The target is a peptidase S74 domain-containing protein, or possibly one domain of it.

Target sequence: MNYPLFKGSVMGLLLGIASLTASAQKINEQELKVNVGKISNSTQHLKNLEPVTFQYDVNKYKHLKLPAGEQYGFMASNVQPEFPAMVYEASKVYEAGKNNAKVARYNEVQTENLIPVLVAAIKEQQAEIELLKKEVQLLKAKSK

Starting binder sequence: DPSSREEKRKQLLSLLAEFIEEERRDEAAAADPEVDPAERQRAYLRAKTAQESIEEIRRMLAAL

Co-folded model of the target and the binder:
């Protein structure tokens, strides 16, 4: 009776060793992020947004696990013309009573991507303020 | 009730198949260089919500 049952997953051992050696991944940012470009015309687009407060109707949509209480944000219909990449159709499955699952589909806004746009708009407005200051000084120097 | 549970299982499996296909199509669109960049971003975001729905359906199935 010489059946070696200890051929033991040699694959399993090699896989285990590989897992230990590959536990961390450090990626150079310049390799990770490509086609980097400057954000421009931010003030022009942001002027058409209307910040709002709202509440999700969590009583009607209990199983969607939406945040309760007052939210700060934007209506998707307001954002879509200015930032179409930030408005998308979310979908969520929920239980709608006795042995019935349903799907809710609604537009959501990915508002965190507006933060860099806000910073760009602040910089645009600051540059415009500095240009206006120079124009005022030139006009004062020319007036009689 | 076994018959009630079986009806819910059938419904959930049908929804699961629909969302798996939706995720596949949205991921393909998000990766397609011929698709407009704004639509690629929207498709990427839709694929993420489809993935969340797939995970929820699997949890519902496991709870039967």
């Amino acid at each position: 009776m010489n059946y070696p049952l200890f051929k033991g997953s040699v694959m399993g051992l090699l896989l285990g060793i590989a897992s230990l050696t590959a536990s961390a991944q450090k990626i150079n940012e310049q390799e990770l992020k490509v086609n980097v470009g400057k954000i421009s015309n931010s003030t022009q687009h942001l002027k058409n947004l209307e910040p709002v407060t709202f509440q999700y109707d969590v009583n009607k949509y209990k199983h969607l696990k939406l945040p309760a209480g007052e939210q700060y944000g934007f209506m998707a219909s307001n954002v879509q013309p200015e930032f179409p990449a930030m408005v998308y159709e979310a979908s969520k499955v929920y239980e709608a009573g006795k042995n019935n699952a349903k799907v809710a589909r609604y537009n959501e806004v990915q508002t965190e991507n507006l933060i860099p746009v806000l910073v760009a708009a602040i910089k645009e407005q600051q540059a415009e303020i500095e240009l206006l200051k120079k124009e005022v000084q030139l006009l004062k120097a020319k007036s009689k | 009730d076994p018959s009630s549970r079986e009806e819910k299982r059938k419904q959930l499996l049908s929804l699961l198949a629909e969302f798996i296909e939706e995720e596949r199509r949205d991921e393909a669109a998000a990766a397609d260089p011929e698709v407009d960049p704004a639509e690629r971003q929207r498709a990427y975001l839709r694929a993420k919500t489809a993935q969340e729905s797939i995970e929820e359906i699997r949890r519902m199935l496991a709870a039967l």

All structures and binding effects described here are computed, and only experiments could confirm them.

## Trial 1: Branching at position 15

In the binder's first helix, L15 rests against the target's V103, so what happens if L15→I moves the branch in its side chain? Predicted affinity holds steady, and the starting design remains the parent sequence. The isoleucine touches the target's A101 instead, while the binder's E56 gains a contact with target V93 and its F19 loses one. This looks like an even trade of nonpolar packing.

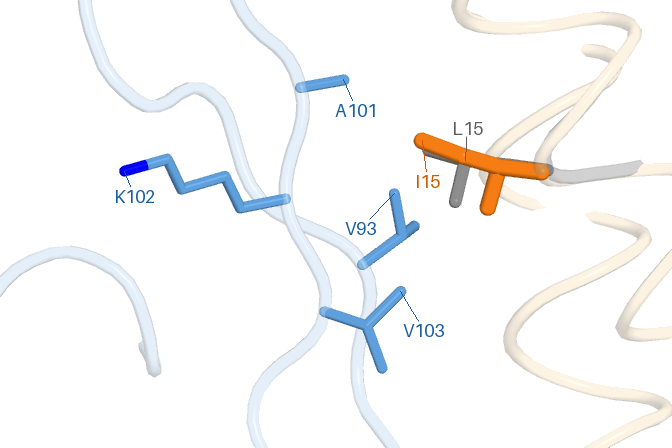
L15→I beside target A101 and V103, with the old binder overlaid on the new pose, the old side chain gray, the new one orange and target residues blue. Each close-up shows one of several predicted models, with close polar atoms joined by dashes; a bond that most other predictions lack is treated as absent in the text.

## Trial 2: Positions 8, 12 and 41

The binder's K8 forms a salt bridge with target E95 and leans on N99, its L12 grazes A101, and its Q41 packs against A85 and hydrogen-bonds to Q110. What does K8→D + L12→W + Q41→E do? The predicted effect is negative, and the set is dropped. No reliable pose emerges. Aspartate might repel E95, or tryptophan might crowd the interface, but no single replacement can be blamed.

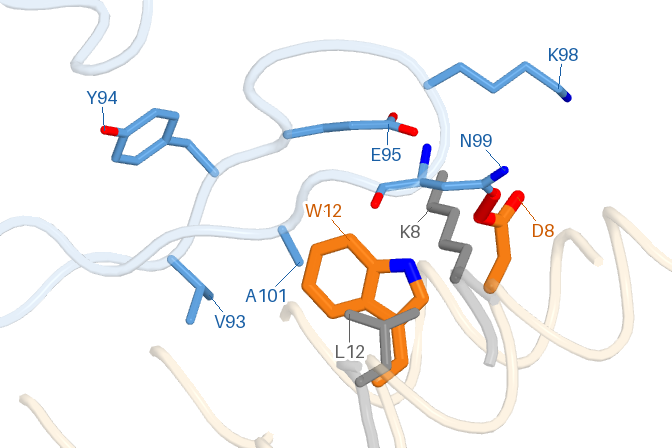
K8→D + L12→W, with target E95, N99 and A101.

## Trial 3: Leucine at position 42

On the binder's second helix, R42 donates a hydrogen bond to the backbone of target P84 and lies against A85. Can a purely nonpolar side chain, R42→L, serve here? It comes out behind in the prediction and is discarded. The binder's placement becomes uncertain, plausibly because leucine has no donor to offer that backbone oxygen.

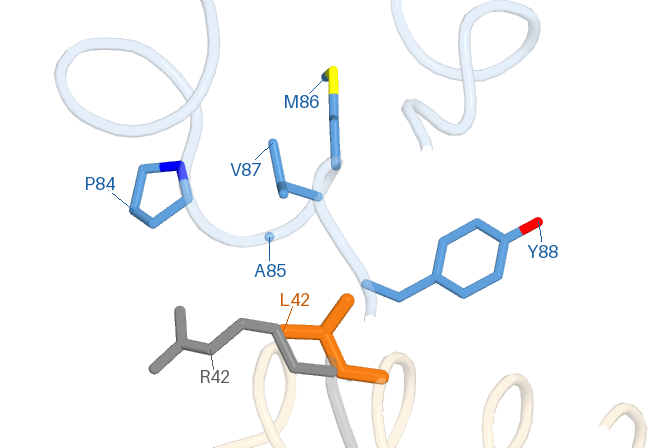
R42→L near target P84, A85 and Y88.

## Trial 4: Tyrosine at position 42

How about R42→Y, which brings a ring and a hydroxyl to the same contacts with target P84 and A85? Predicted affinity falls, so arginine stays. Again there is no trustworthy pose to inspect. Tyrosine can donate a hydrogen bond, but its rigid ring may be unable to aim the hydroxyl where a flexible arginine reaches.

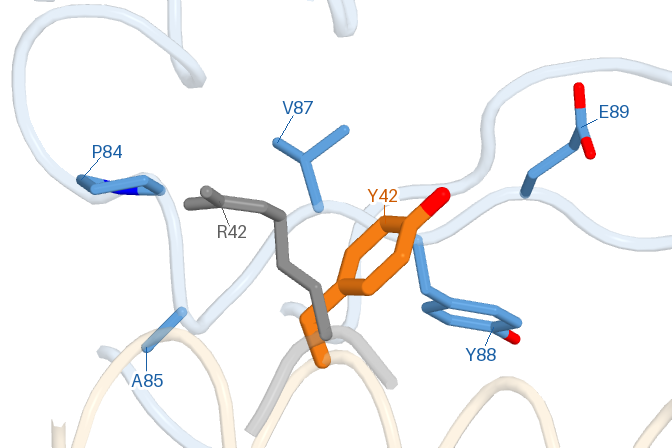
R42→Y near target P84, A85 and Y88.

## Trial 5: A ring at position 45

The binder's L45, also on the second helix, packs against target Y88 and Q110. What comes of enlarging it with L45→F? The prediction hardly moves, and leucine is retained. Phenylalanine meets the same partners, which suggests that the site has room for a ring but gains nothing from it.

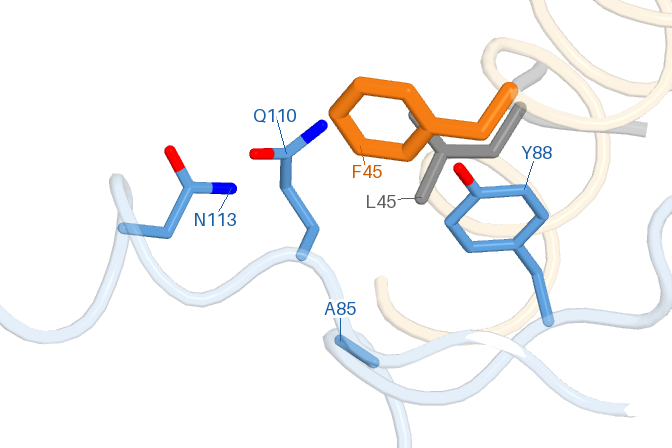
L45→F with target Y88 and Q110.

## Trial 6: Glutamine at position 42

Does the binder's R42 need its charge to hold the target's P84 backbone and A85, or will R42→Q do? The variant ranks level with the parent sequence, which is kept. Glutamine preserves the backbone hydrogen bond and packs against both residues, although the binder's distant S4 loses its bond to target N99. Taken with leucine and tyrosine, this points to a need for a flexible donor, charged or not.

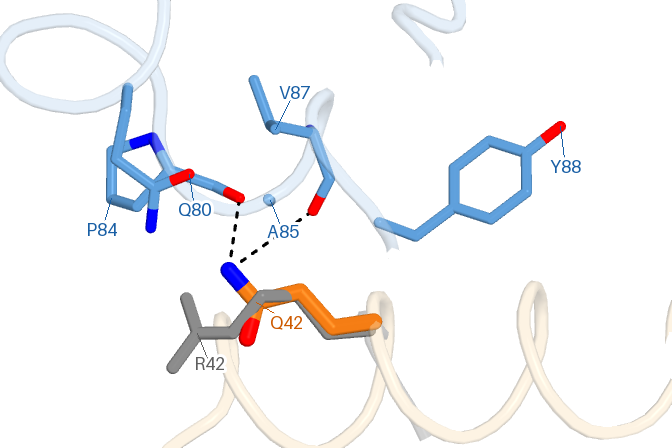
R42→Q with target P84 and A85.

## Trial 7: An amide at position 22

E22, on the binder's first helix, forms a salt bridge with target R105. What follows when E22→Q removes the charge? The predicted effect is neutral, and the replacement is not adopted. Glutamine only brushes the target's S91 and R105. The bridge seems to be worth little, as is common when water competes for both charges.

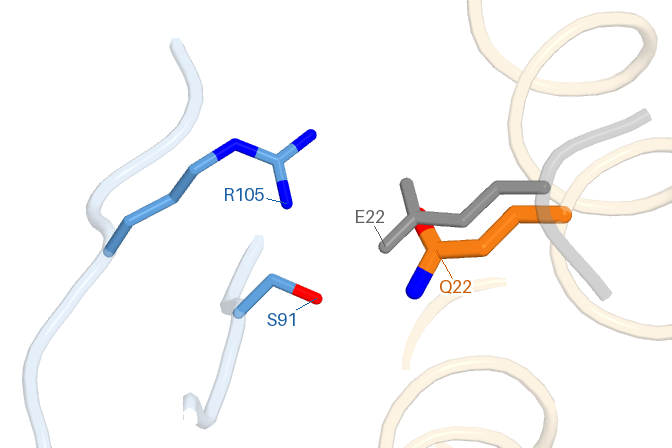
E22→Q with target S91 and R105.

## Trial 8: Asparagine at position 49

Midway along the binder's second helix, T49 sits against Y88 and A90 of a target strand. How does T49→N fare? Predicted affinity rises, and this variant becomes the parent sequence. Asparagine keeps the A90 contact and hydrogen-bonds to the backbone of S91, while the binder's R46 now packs against Y88. A strand's edge can leave backbone groups unpaired, and the amide probably reaches one that the shorter threonine did not.

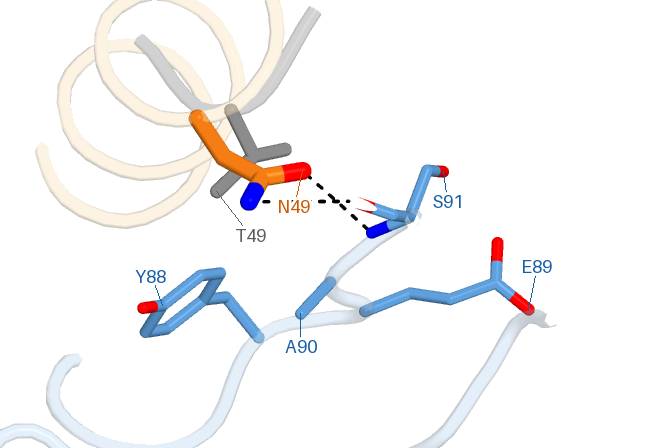
T49→N with target Y88, A90 and S91.

## Trial 9: Asparagine at position 53

One helical turn along, the binder's S53 already hydrogen-bonds to the backbone of target S91. What does S53→N change? The design ranks higher in the prediction, so N53 joins N49 in the parent sequence.

The new amide bonds to the backbone of both S91 and V93 and to the S91 side chain, and it also packs against V93. Elsewhere, binder R42 picks up target Y88, N49 picks up S91 and E56 picks up V93, while F19 lets go of V93. With a donor and an acceptor on separate atoms, asparagine can pair with a strand much as a neighboring strand would, which likely explains the gain.

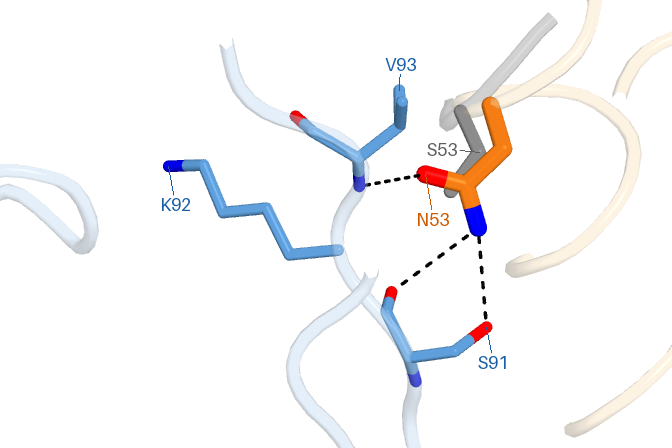
S53→N with target S91, K92 and V93.

## Trial 10: Positions 11, 18 and 57

The binder's Q11 packs against target N100 and A101, hydrogen-bonding to N100 and to the A101 backbone. Its E18 has no lasting partner, and its I57 touches target V93. Where does Q11→N + E18→M + I57→V lead? The set comes out ahead in the prediction, and all three replacements enter the parent sequence.

N11 retains only the bond to the A101 backbone, M18 skims target V103 and R105, and V57 still meets V93. The binder's F19 shifts from target S91 back to V93. These contacts do not clearly explain the gain, and no replacement can be credited alone.

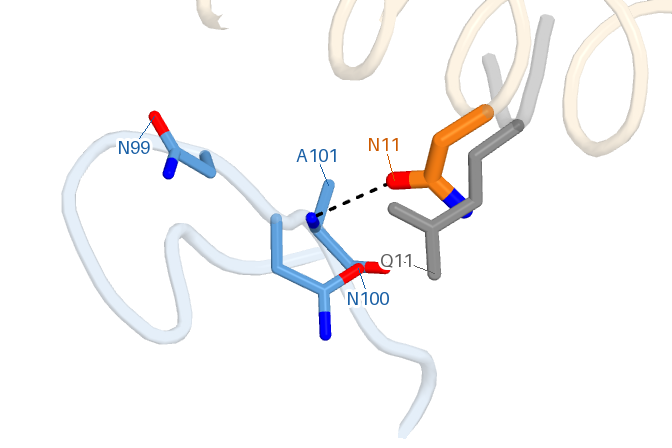
Q11→N with target N99, N100 and A101.

## Trial 11: Charge at position 21

E21, on the binder's first helix, makes no persistent contact with the target. Does reversing its charge with E21→R matter? Predicted affinity is essentially unchanged, and glutamate stays. Arginine finds no partner either, so the target is probably too far away to sense the difference.

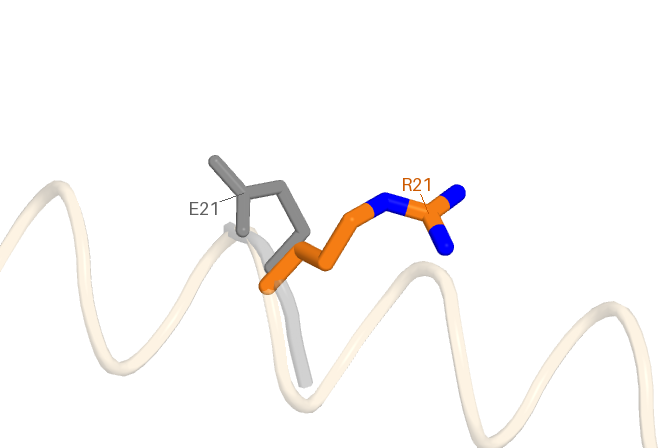
E21→R, with no target residue close enough to show.

## Trial 12: The amino terminus

What about D1→S at the very start of the binder, where aspartate has no steady hold on the target? The two designs rank alike, and the parent sequence stands. Serine is just as detached, as might be expected at a loose chain end.

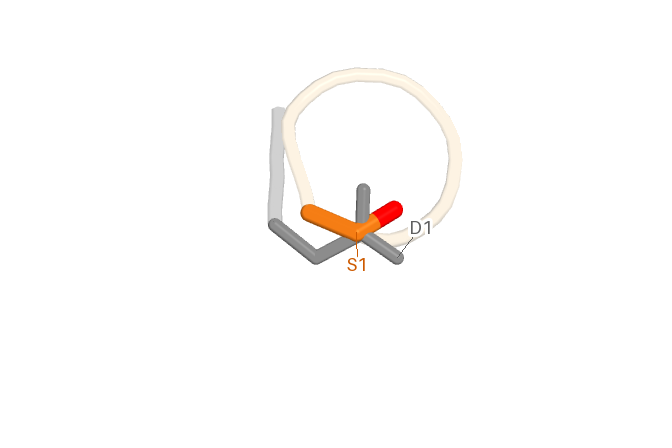
D1→S, with no target residue in range.

## Trial 13: Positions 1, 21 and 40

The binder's D1, E21 and second-helix R40 all lack stable target contacts. Do they add up to anything when changed together as D1→S + E21→R + R40→Q? The predicted effect is negligible, and the set is left aside. None of the new side chains engages the target, so this modest shift in surface charge apparently goes unfelt.

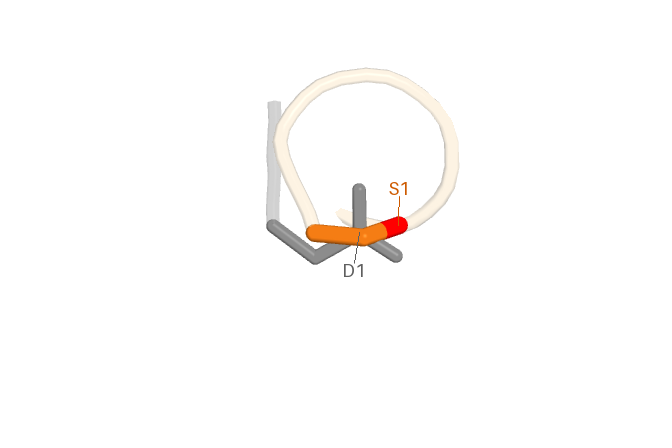
D1→S, shown without any nearby target residue.

## Trial 14: Positions 7, 53 and 60

The binder's E7 just reaches target N99, its N53 hydrogen-bonds to S91 and V93, and its M60 lies across V93, Y94 and E95. What is the result of E7→D + N53→L + M60→Y? Predicted affinity falls sharply, and the parent sequence is kept.

D7 has no steady contact, L53 packs against target S91 and K92 without hydrogen bonds, and Y60 touches only V93. Binder N49 loses its bond to the S91 side chain, and E56 and V57 leave V93, though N11 gains packing on A101. Loss of the amide at 53 is a likely cause, given trial 9, but the other replacements may share the responsibility.

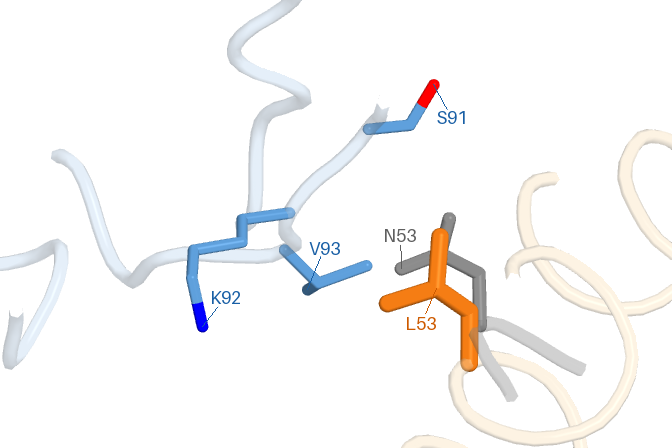
N53→L with target S91, K92 and V93.

## Trial 15: Positions 1, 20 and 55

Neither D1 nor the helical residues I20 and E55 of the binder hold on to the target. How does the design respond to D1→S + I20→E + E55→V? It ranks about where it did, and nothing is carried forward. All three positions stay clear of the interface, which probably explains the tolerance.

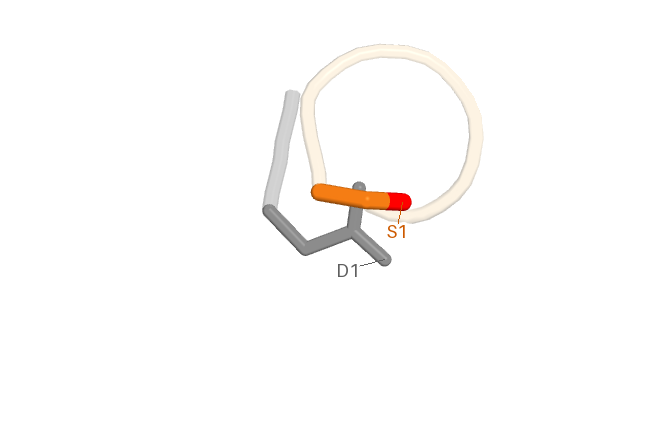
D1→S, with no target residue near enough to draw.

## Trial 16: Position 20 alone

What does I20→E do by itself, putting a charge in place of a nonpolar binder residue with no regular target contact? Predicted affinity stays level, so isoleucine remains. Glutamate also has no partner. The binder's N11 picks up a hydrogen bond to target N100, with no evident benefit.

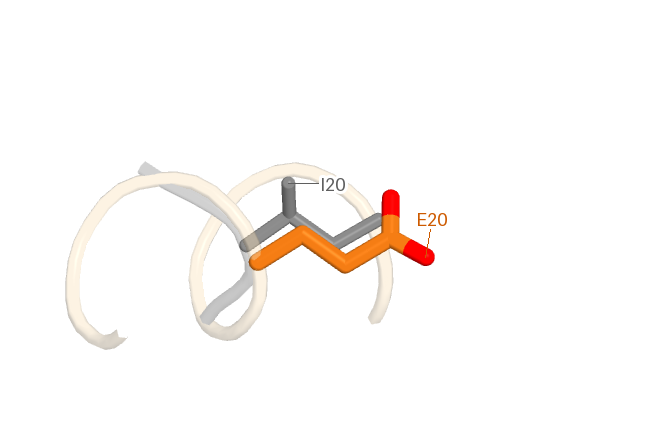
I20→E, with no target residue in its vicinity.

## Trial 17: Methionine at position 22

Can the nonpolar E22→M stand in for the binder's salt bridge to target R105? The predicted effect is again neutral, and E22 is retained. Methionine makes only a glancing contact with target S91. Since glutamine was tolerated too, this bridge appears dispensable.

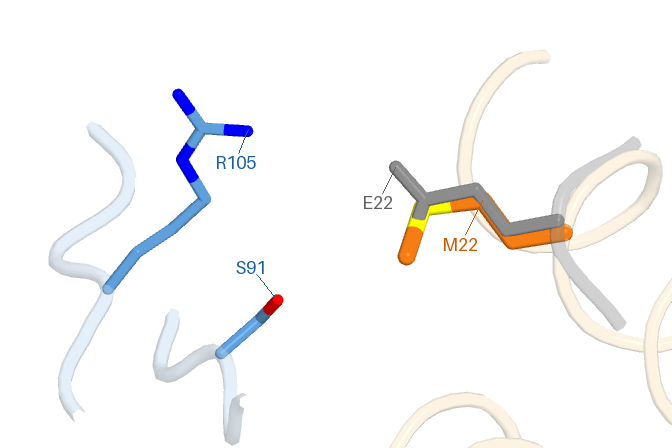
E22→M with target S91 and R105.

## Trial 18: Positions 1, 20 and 34

Like D1 and I20, E34 in the loop between the binder's helices has no consistent target partner. What is the effect of D1→S + I20→E + E34→S? The variant comes out even in the prediction and is not taken up. The new residues make no lasting contacts, so the interface is presumably undisturbed.

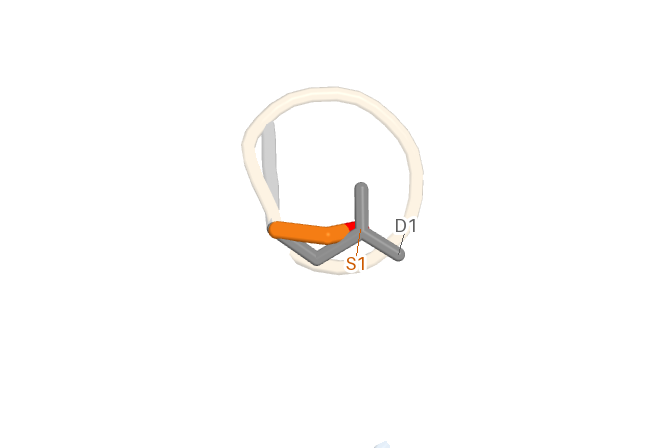
D1→S, without a neighboring target residue to display.

## Trial 19: Threonine at position 41

In the current parent sequence, Q41 on the second helix packs against target A85. What happens when Q41→T shortens it? There is no appreciable change in predicted affinity, and glutamine stays. Threonine also touches A85, suggesting that a small side chain suffices for this contact.

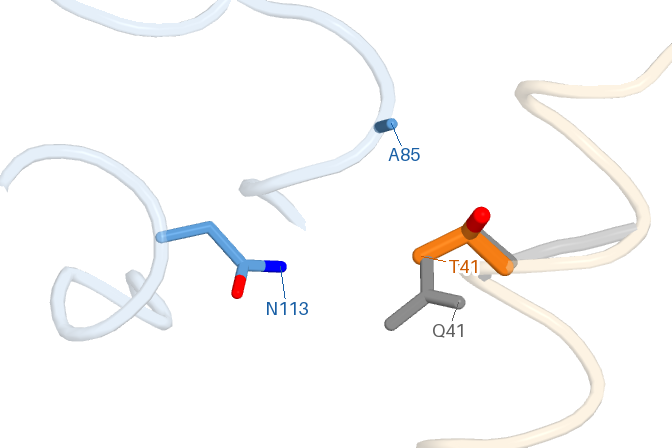
Q41→T with target A85 and N113.

## What the predictions favor

The best design overall is the one from trial 10, carrying Q11→N + E18→M + T49→N + S53→N + I57→V. It ranks far higher than the start in the prediction, and its interface is modelled with confidence.

Final binder sequence: DPSSREEKRKNLLSLLAMFIEEERRDEAAAADPEVDPAERQRAYLRAKNAQENIEEVRRMLAAL

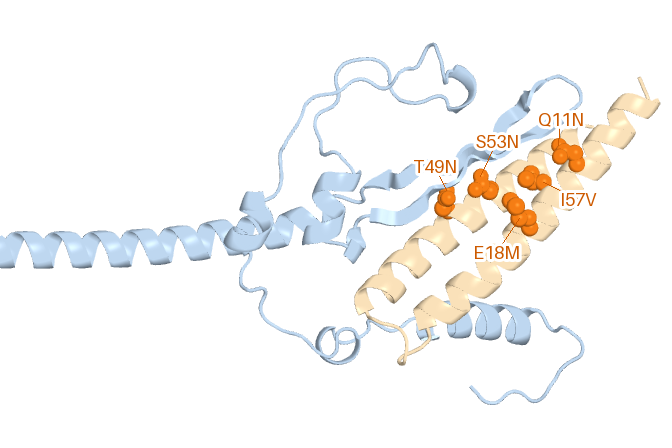
The final complex, with the target pale blue, the binder pale orange and the side chains that differ from the start as orange spheres.

Above all, the predictions favor side chains that pair with the target's backbone. Asparagines at binder positions 49 and 53 bond to the strand at S91 and V93, and each raises predicted affinity when introduced alone. Position 42 favors a flexible donor, arginine or glutamine, for the backbone of target P84. Binder N11 makes a similar bond to target A101, though its own contribution is not isolated.

Nonpolar packing surrounds these bonds. Binder L15 and F19 cover target V103 and its neighbors A101 and V93, V57 and M60 also meet V93, and L45 rests on Y88. Isoleucine at 15 and phenylalanine at 45 are tolerated without predicted gain. The salt bridge from binder E22 to target R105 seems optional, whereas that from K8 to E95 is changed only within an unfavorable set and is safer kept.

The predictions argue against leucine or tyrosine at 42, and against the sets that put an acid at 8 or strip the amide from 53. The replacements tried away from the interface, at binder positions 1, 20, 21, 34, 40 and 55, leave predicted affinity about where it was.